# Mutational analysis of a nanobody designed against RimM

The target was the ribosome maturation factor RimM from Bacillota, possibly a single domain of it.

Target sequence: MNRNNLLKILKNCEKNKEIVRIYLKYEDNYYYYIPIKINEEFFLGTEEEDFLLDGYSIRRIKDIKSAEPRDDLTSTIIKEEGLLENLIIPEIDLNSWENIFSSLSKINQNIIIEDEYNEEFWIGKIIDIKRDYILFKHFDADGIWSEEPIKIGYNIVTSITFNSRYVDVFSKYV

Starting nanobody, numbered sequentially along the chain: DVQLVESGGGLVQPGGSLRLSCAASESISRRALMAWYRQGPGEQRELVAVILSKNFIKYADSVKGRFTISRDNAKNMVYLLMSNLRPEDTAVYYCNRLLGGPWGQGTQVTVSS

Co-folded model of the target and the binder:
Amino acid sequence: MNRNNLLKILKNCEKNKEIVRIYLKYEDNYYYYIPIKINEEFFLGTEEEDFLLDGYSIRRIKDIKSAEPRDDLTSTIIKEEGLLENLIIPEIDLNSWENIFSSLSKINQNIIIEDEYNEEFWIGKIIDIKRDYILFKHFDADGIWSEEPIKIGYNIVTSITFNSRYVDVFSKYV
Amino acid sequence: DVQLVESGGGLVQPGGSLRLSCAASESISRRALMAWYRQGPGEQRELVAVILSKNFIKYADSVKGRFTISRDNAKNMVYLLMSNLRPEDTAVYYCNRLLGGPWGQGTQVTVSS
């Protein structure tokens, strides 16, 4: 799908608060989102799973292969149950990775950062924000924090997740 | 909404190995915690292993070092590789999301000489 058609679909779903099915360029799978804020480079949305709107995700537009609106019973149920009215729209500046991470640091919560192309996954907190990377302190599944923060270059970040139920649950035990 | 179907169980001798598979009927979130549980005869269902990503995995103490959980998001699959099996590992094994929905039928693992 070409970029202009992709942005048109995503913007229309954003305007109408519709679920969109998104396919990524580097895997043969799909995910459901409700778009919240979109520009030429970045997508912010909330993920729909099993009738739950679960957290927020930020993705690069360039990683999206194609998108199509979801028009089925699940879409109808989400609207009828009023699930969209309980969303708190996060204040994220999508103008650059630096601005995105600066916005996220103000939320004062742990986040997930991924390089999905290389199967890298980190969960933790931002320690410092630089022009082309962040310092990030992360923890493992046993709740043990790394001894040292790592550098995460903006160029490898494919996805950020925040305010999801799993992040919130694990954050209580670290 | 998403159905999870377990397979790969069977009868095995102590010290043997089995690989369990969990197939999802549609895409599941990469941020969903996926888990294997087991239920022995007359016992409550217990957590065996949890996976979010290859770098975020937790095991029950009773299976550490013997069992390996993995997931393949492209195929909508979760796996449990069980090695050095013991009679106390005999159970019906189920996969689900952690804090998840309805249970499938599971797959029977029987470890006996």

All structures and effects on binding described here were predicted by computation, not measured in the laboratory.

## Trial 1: A32N, L52F and F56Y

The combination of A32N in CDR1 with L52F and F56Y in CDR2 was inferior by the score to the starting design, the first baseline. No reliable pose was predicted. Binder A32 had grazed target Y166, L52 had rested on target F121, and F56 had lain against a largely hydrophobic target patch of F121, I123, F139, D140, A141 and F170. Added bulk or polarity may have disturbed this fit, but no single mutation could be blamed.

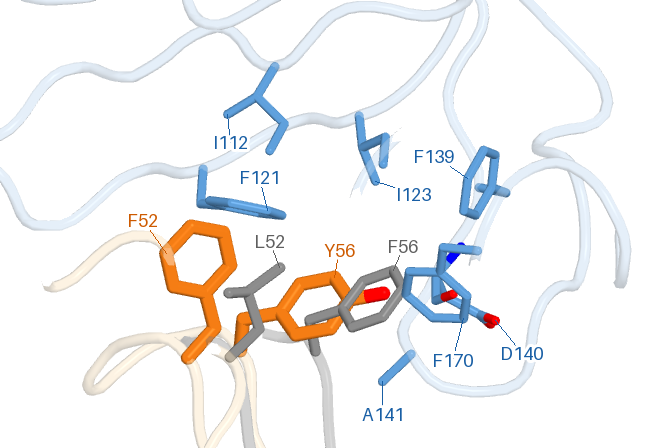
F56Y and L52F near target F121, I123, F139 and F170, with old side chains gray, new ones orange and target residues blue. Only one of the repeated predictions is pictured each time, with dashes for its possible hydrogen bonds; the text follows the consensus of the predictions, so the two can differ.

## Trial 2: S53F

S53F in CDR2 left the score essentially unchanged. Like the serine, the phenylalanine touched target F121, and it also reached target E114. The site apparently had room for a ring but gained little from it, and the baseline stood.

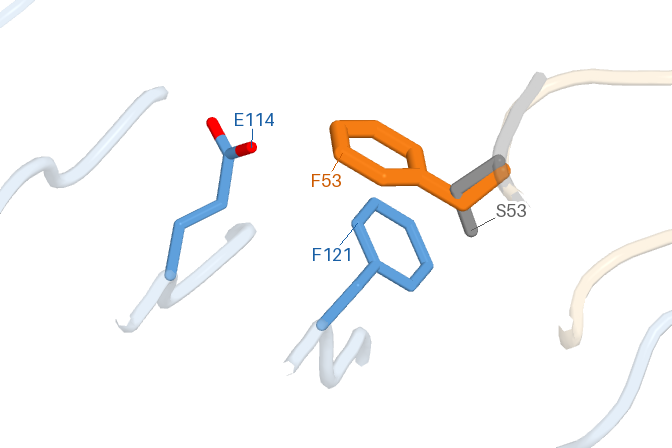
S53F beside target E114 and F121.

## Trial 3: S27I, A32H and F56E

Together, S27I and A32H in CDR1 and F56E in CDR2 scored as inferior and were discarded. The complex could not be modelled with confidence. Isoleucine lacks the hydroxyl of binder S27, which had hydrogen-bonded to target N29 and the Y30 backbone. Histidine added bulk near target Y166, and glutamate brought charge to the hydrophobic site of binder F56. Any of these could have contributed.

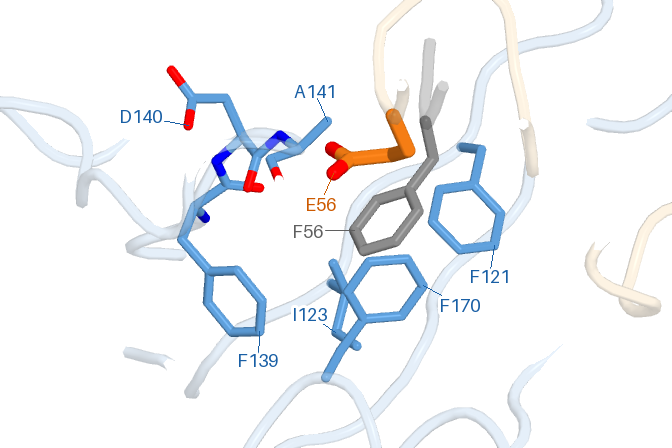
F56E with target F121, I123, F139 and F170.

## Trial 4: S53K

With S53K, the design scored level with the baseline. The lysine kept the contact with target F121 and formed a salt bridge to target E114, while binder R31 gained one to target E47. The cost of removing water from these charges may have offset the pairing, and the mutation was not retained.

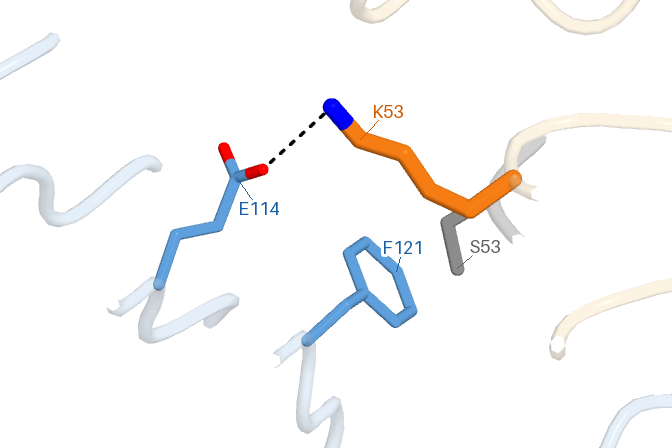
S53K with target E114 and F121.

## Trial 5: R31N, S53A and N55P

R31N in CDR1, joined by S53A and N55P in CDR2, proved superior by the score. Binder R31 had formed a salt bridge to target E114 and hydrogen bonds to target S159 and T161, but lay near the positive target R59. Asparagine gave up the salt bridge and the repulsion while still resting against T161. Binder A53 stayed on target F121, and P55 settled against that ring, which N55 had only brushed. Charge relief or a stiffer loop might explain the gain, although the effects were not separated. All three mutations entered the baseline.

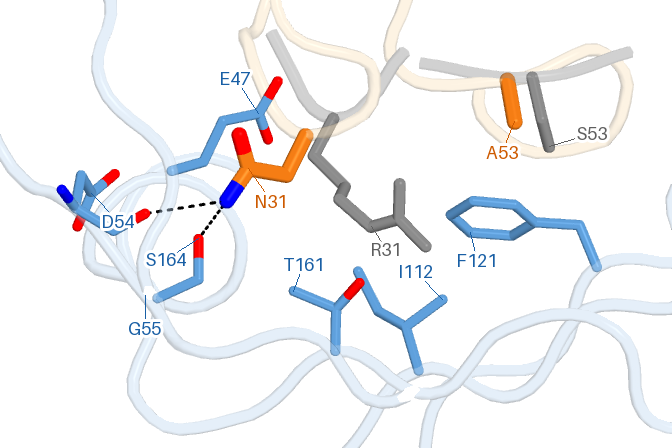
R31N and S53A among target E47, I112, F121 and T161.

## Trial 6: I28V, S29G and L33W

The CDR1 mutations I28V, S29G and L33W made no appreciable difference to the score. Binder position 28 remained marginal to the interface, and glycine lost the hydrogen bond from binder S29 to target E47. Tryptophan kept the leucine's contacts with target Y166 and F170 but not V169, while binder L99 gained a backbone hydrogen bond to Y166. Gains and losses may have cancelled, and the baseline was kept.

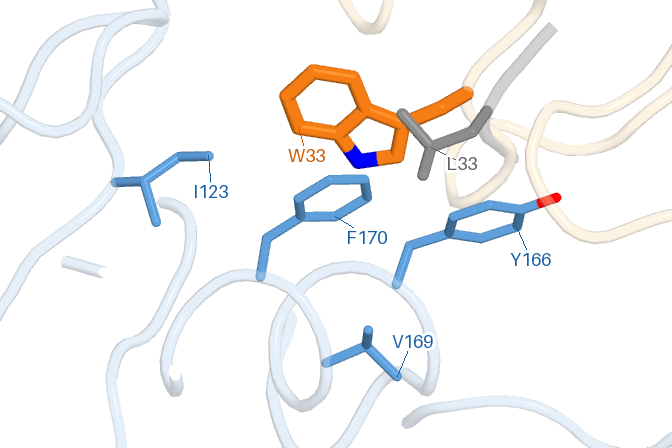
L33W near target Y166, V169 and F170.

## Trial 7: R30S

By the score, R30S in CDR1 was far inferior, and it was rejected. No dependable pose remained. The arginine had formed salt bridges with target E114 and E116 and had both stacked against and hydrogen-bonded to target Y31. Serine has neither the reach nor the charge to do this, which suggested that binder R30 was an anchor despite its proximity to target R59.

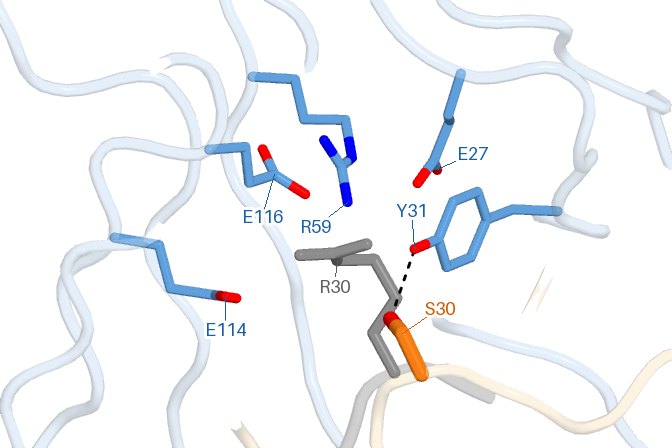
R30S with target E27, Y31, R59, E114 and E116.

## Trial 8: R97Y

R97Y in CDR3 was neither superior nor inferior to the baseline. Salt bridges to target E49 and D50 gave way to a hydrogen bond with E49, against which the side chain still lay, and binder N31 gained a hydrogen bond to target E47. A neutral donor therefore seemed adequate here, though arginine was retained.

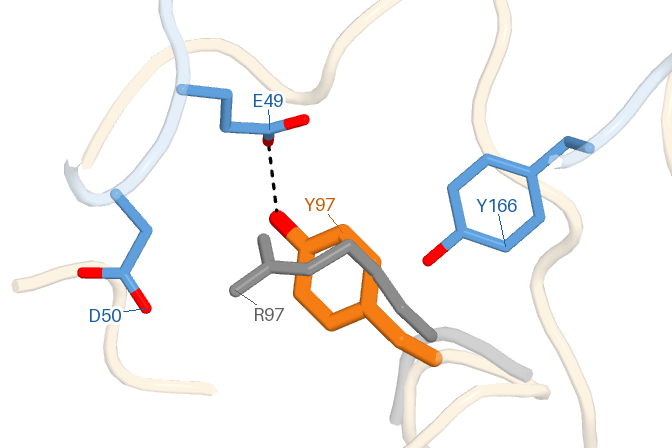
R97Y beside target E49, D50 and Y166.

## Trial 9: A53W

Introducing A53W in CDR2 gave an inferior score. The alanine had sat against target F121, whereas the tryptophan variant could not be placed confidently. Since phenylalanine and lysine had been tolerated in the earlier baseline, the larger indole may have exceeded the available space. Alanine stayed.

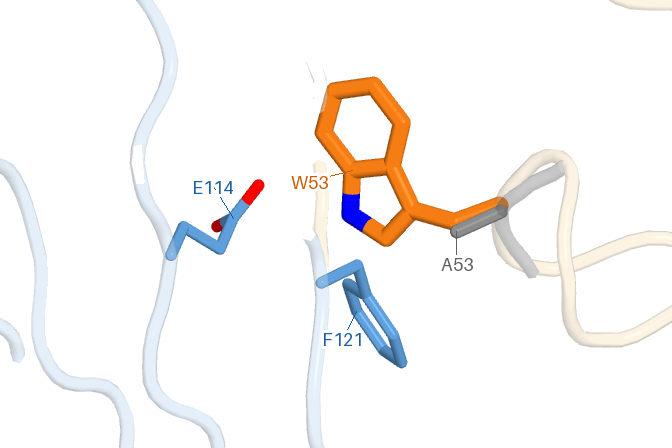
A53W with target E114 and F121.

## Trial 10: K58N

K58N in CDR2 scored as inferior and was not adopted. The lysine had paired with target D142 and lain along target F170 and V174. Asparagine kept only a hydrogen bond to D142, and binder A32 and L33 lost contact with target Y166 and V169, respectively. Both the charge and the length of lysine probably mattered.

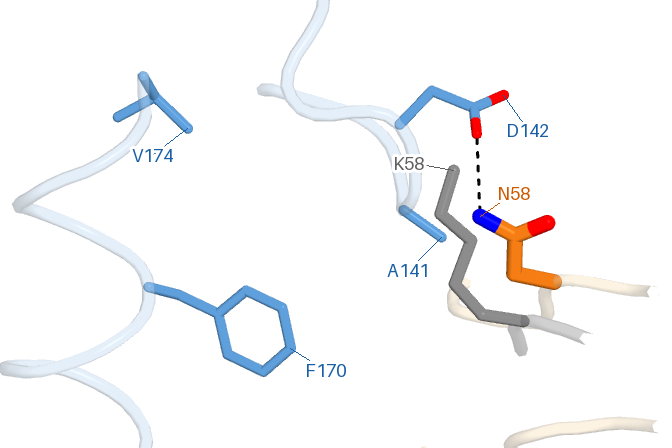
K58N near target D142, F170 and V174.

## Trial 11: L33A

The CDR1 mutation L33A was superior by the score and became part of the baseline. Leucine had touched target Y166, V169 and F170, while alanine touched only Y166. However, the backbone of binder L98 now hydrogen-bonded to Y166, and binder E26 to target Y30. The smaller residue may have let neighbouring loops settle more favorably, although the tolerance of tryptophan in trial 6 argued against simple crowding.

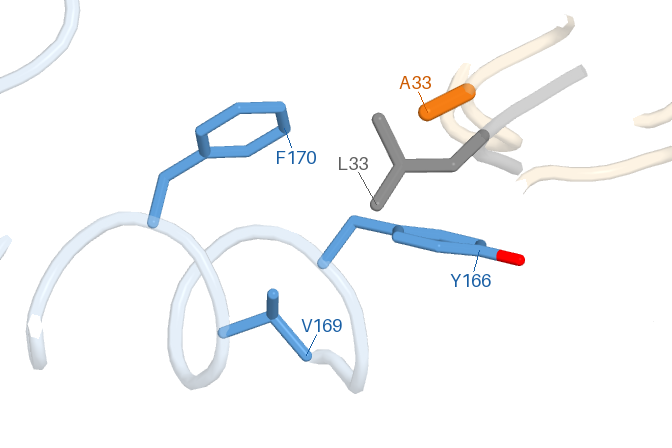
L33A beside target Y166, V169 and F170.

## Trial 12: N31K

The score hardly moved with N31K in CDR1. Lysine preserved the asparagine's packing and hydrogen bond with target T161 but placed a positive charge near target R59 again. Binder E26 and L98 lost their new hydrogen bonds, while binder L99 gained contact with target R165, Y166 and V169. The repulsion thus appeared tolerable, and the baseline was unchanged.

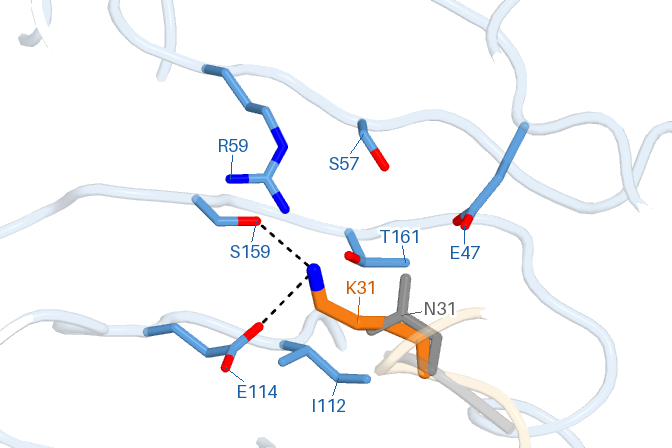
N31K among target R59, E114 and T161.

## Trial 13: F56H

F56H in CDR2 produced a design inferior to the baseline by the score. Histidine still touched target F121, A141 and F170 and hydrogen-bonded to target Y166, but it lost target I123, F139 and D140. The smaller, more polar ring presumably filled the hydrophobic site less well, so phenylalanine was kept.

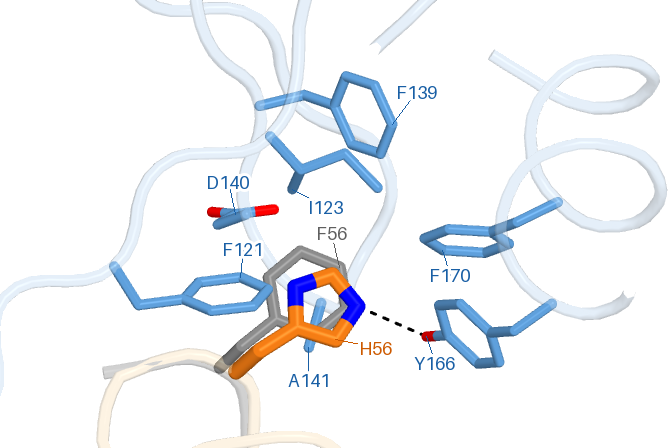
F56H with target F121, I123, F139, Y166 and F170.

## Trial 14: A53D

An inferior score followed A53D in CDR2, and the mutation was dropped. Aspartate maintained the alanine's contact with target F121 but brought negative charge close to target E114. Repulsion was a plausible cause, since neutral and positive residues had been accepted at this position.

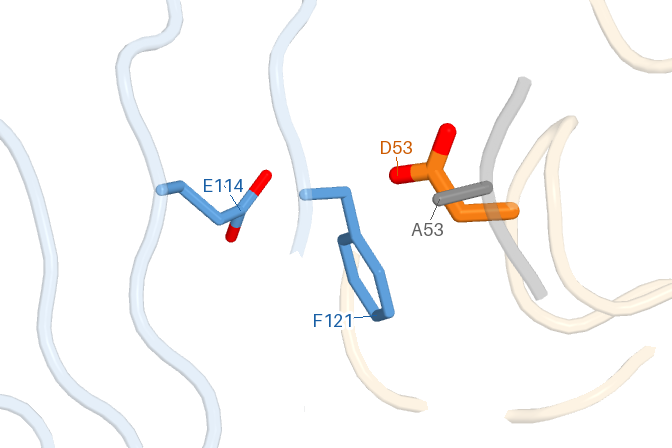
A53D next to target E114 and F121.

## Trial 15: P55D

P55D in CDR2 scored about the same as the baseline. The proline's contact with target F121 disappeared, and the aspartate lay near the like-charged target E120. Neither change carried an evident cost, suggesting a permissive position. The mutation was not carried forward.

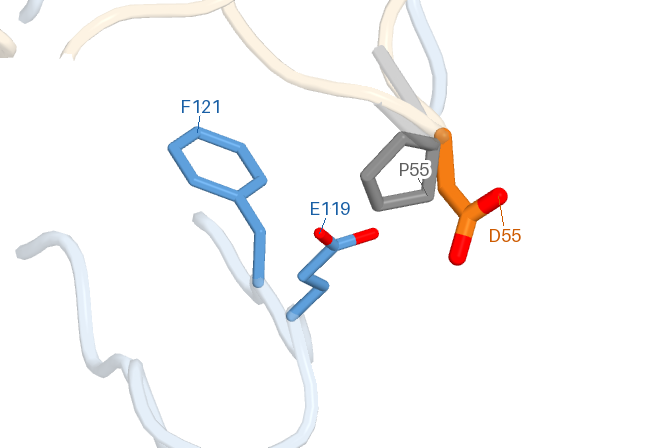
P55D near target E119 and F121.

## Trial 16: L52Y, K54N and R97H

Combining L52Y and K54N in CDR2 with R97H in CDR3 was inferior by the score. Tyrosine added target I112 and Y166 to the leucine's contacts with F121 and F170. However, binder positions 54 and 97 lost their salt bridges to target E119 and E49, and binder N31 left target T161. These losses may have outweighed the extra packing, but individual effects were unresolved. None of the mutations was kept.

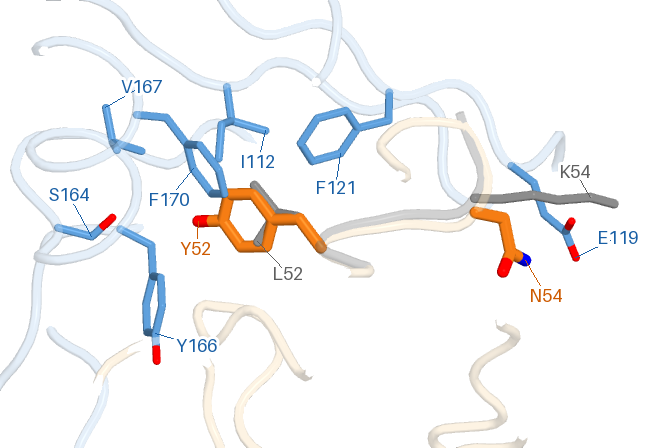
L52Y and K54N with target I112, E119, F121, Y166 and F170.

## Trial 17: P55Y

The score rated P55Y in CDR2 superior, making it the new baseline. Tyrosine gave up the proline's contact with target F121 and only grazed target E119, while binder K54 added packing against E119 to its salt bridge. These modest contact changes did not clearly explain the gain.

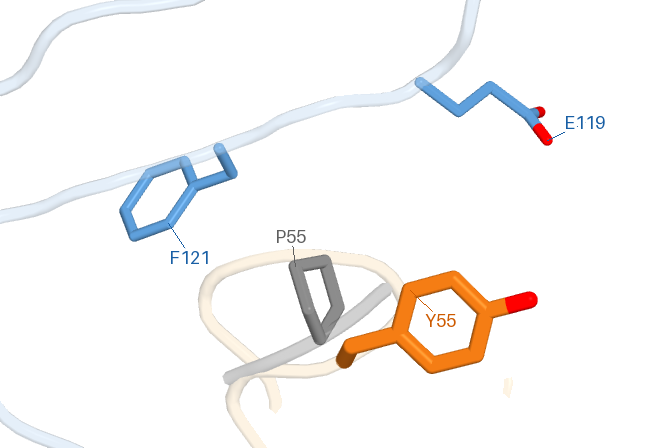
P55Y beside target E119 and F121.

## The best design and the preferences of RimM

The best design carried R31N, L33A, S53A and N55Y relative to the start. It was far superior to the starting nanobody by the score, and its interface was predicted with moderate confidence.

Final sequence: DVQLVESGGGLVQPGGSLRLSCAASESISRNAAMAWYRQGPGEQRELVAVILAKYFIKYADSVKGRFTISRDNAKNMVYLLMSNLRPEDTAVYYCNRLLGGPWGQGTQVTVSS

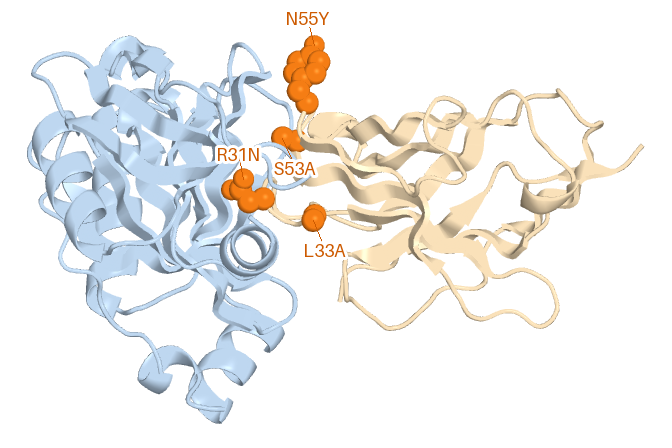
The final complex, with the target pale blue, the binder pale orange and side chains that differ from the start as orange spheres.

The predictions favored an interface carried chiefly by three binder residues: arginine at 30 against target E27, E114 and E116; phenylalanine at 56 on the hydrophobic patch around target F121, I123, F139 and F170; and lysine at 58 paired with target D142. Binder K54 and R97 supplied further salt bridges, although K54 was never varied alone and tyrosine could replace R97.

Around these anchors, the predictions favored alanine at binder position 33 and tyrosine at 55, and accepted asparagine or lysine at 31. Alanine sufficed at 53, where larger residues offered no advantage. They disfavored short polar replacements at 30 and 58, histidine at 56, and tryptophan or a negative charge at 53.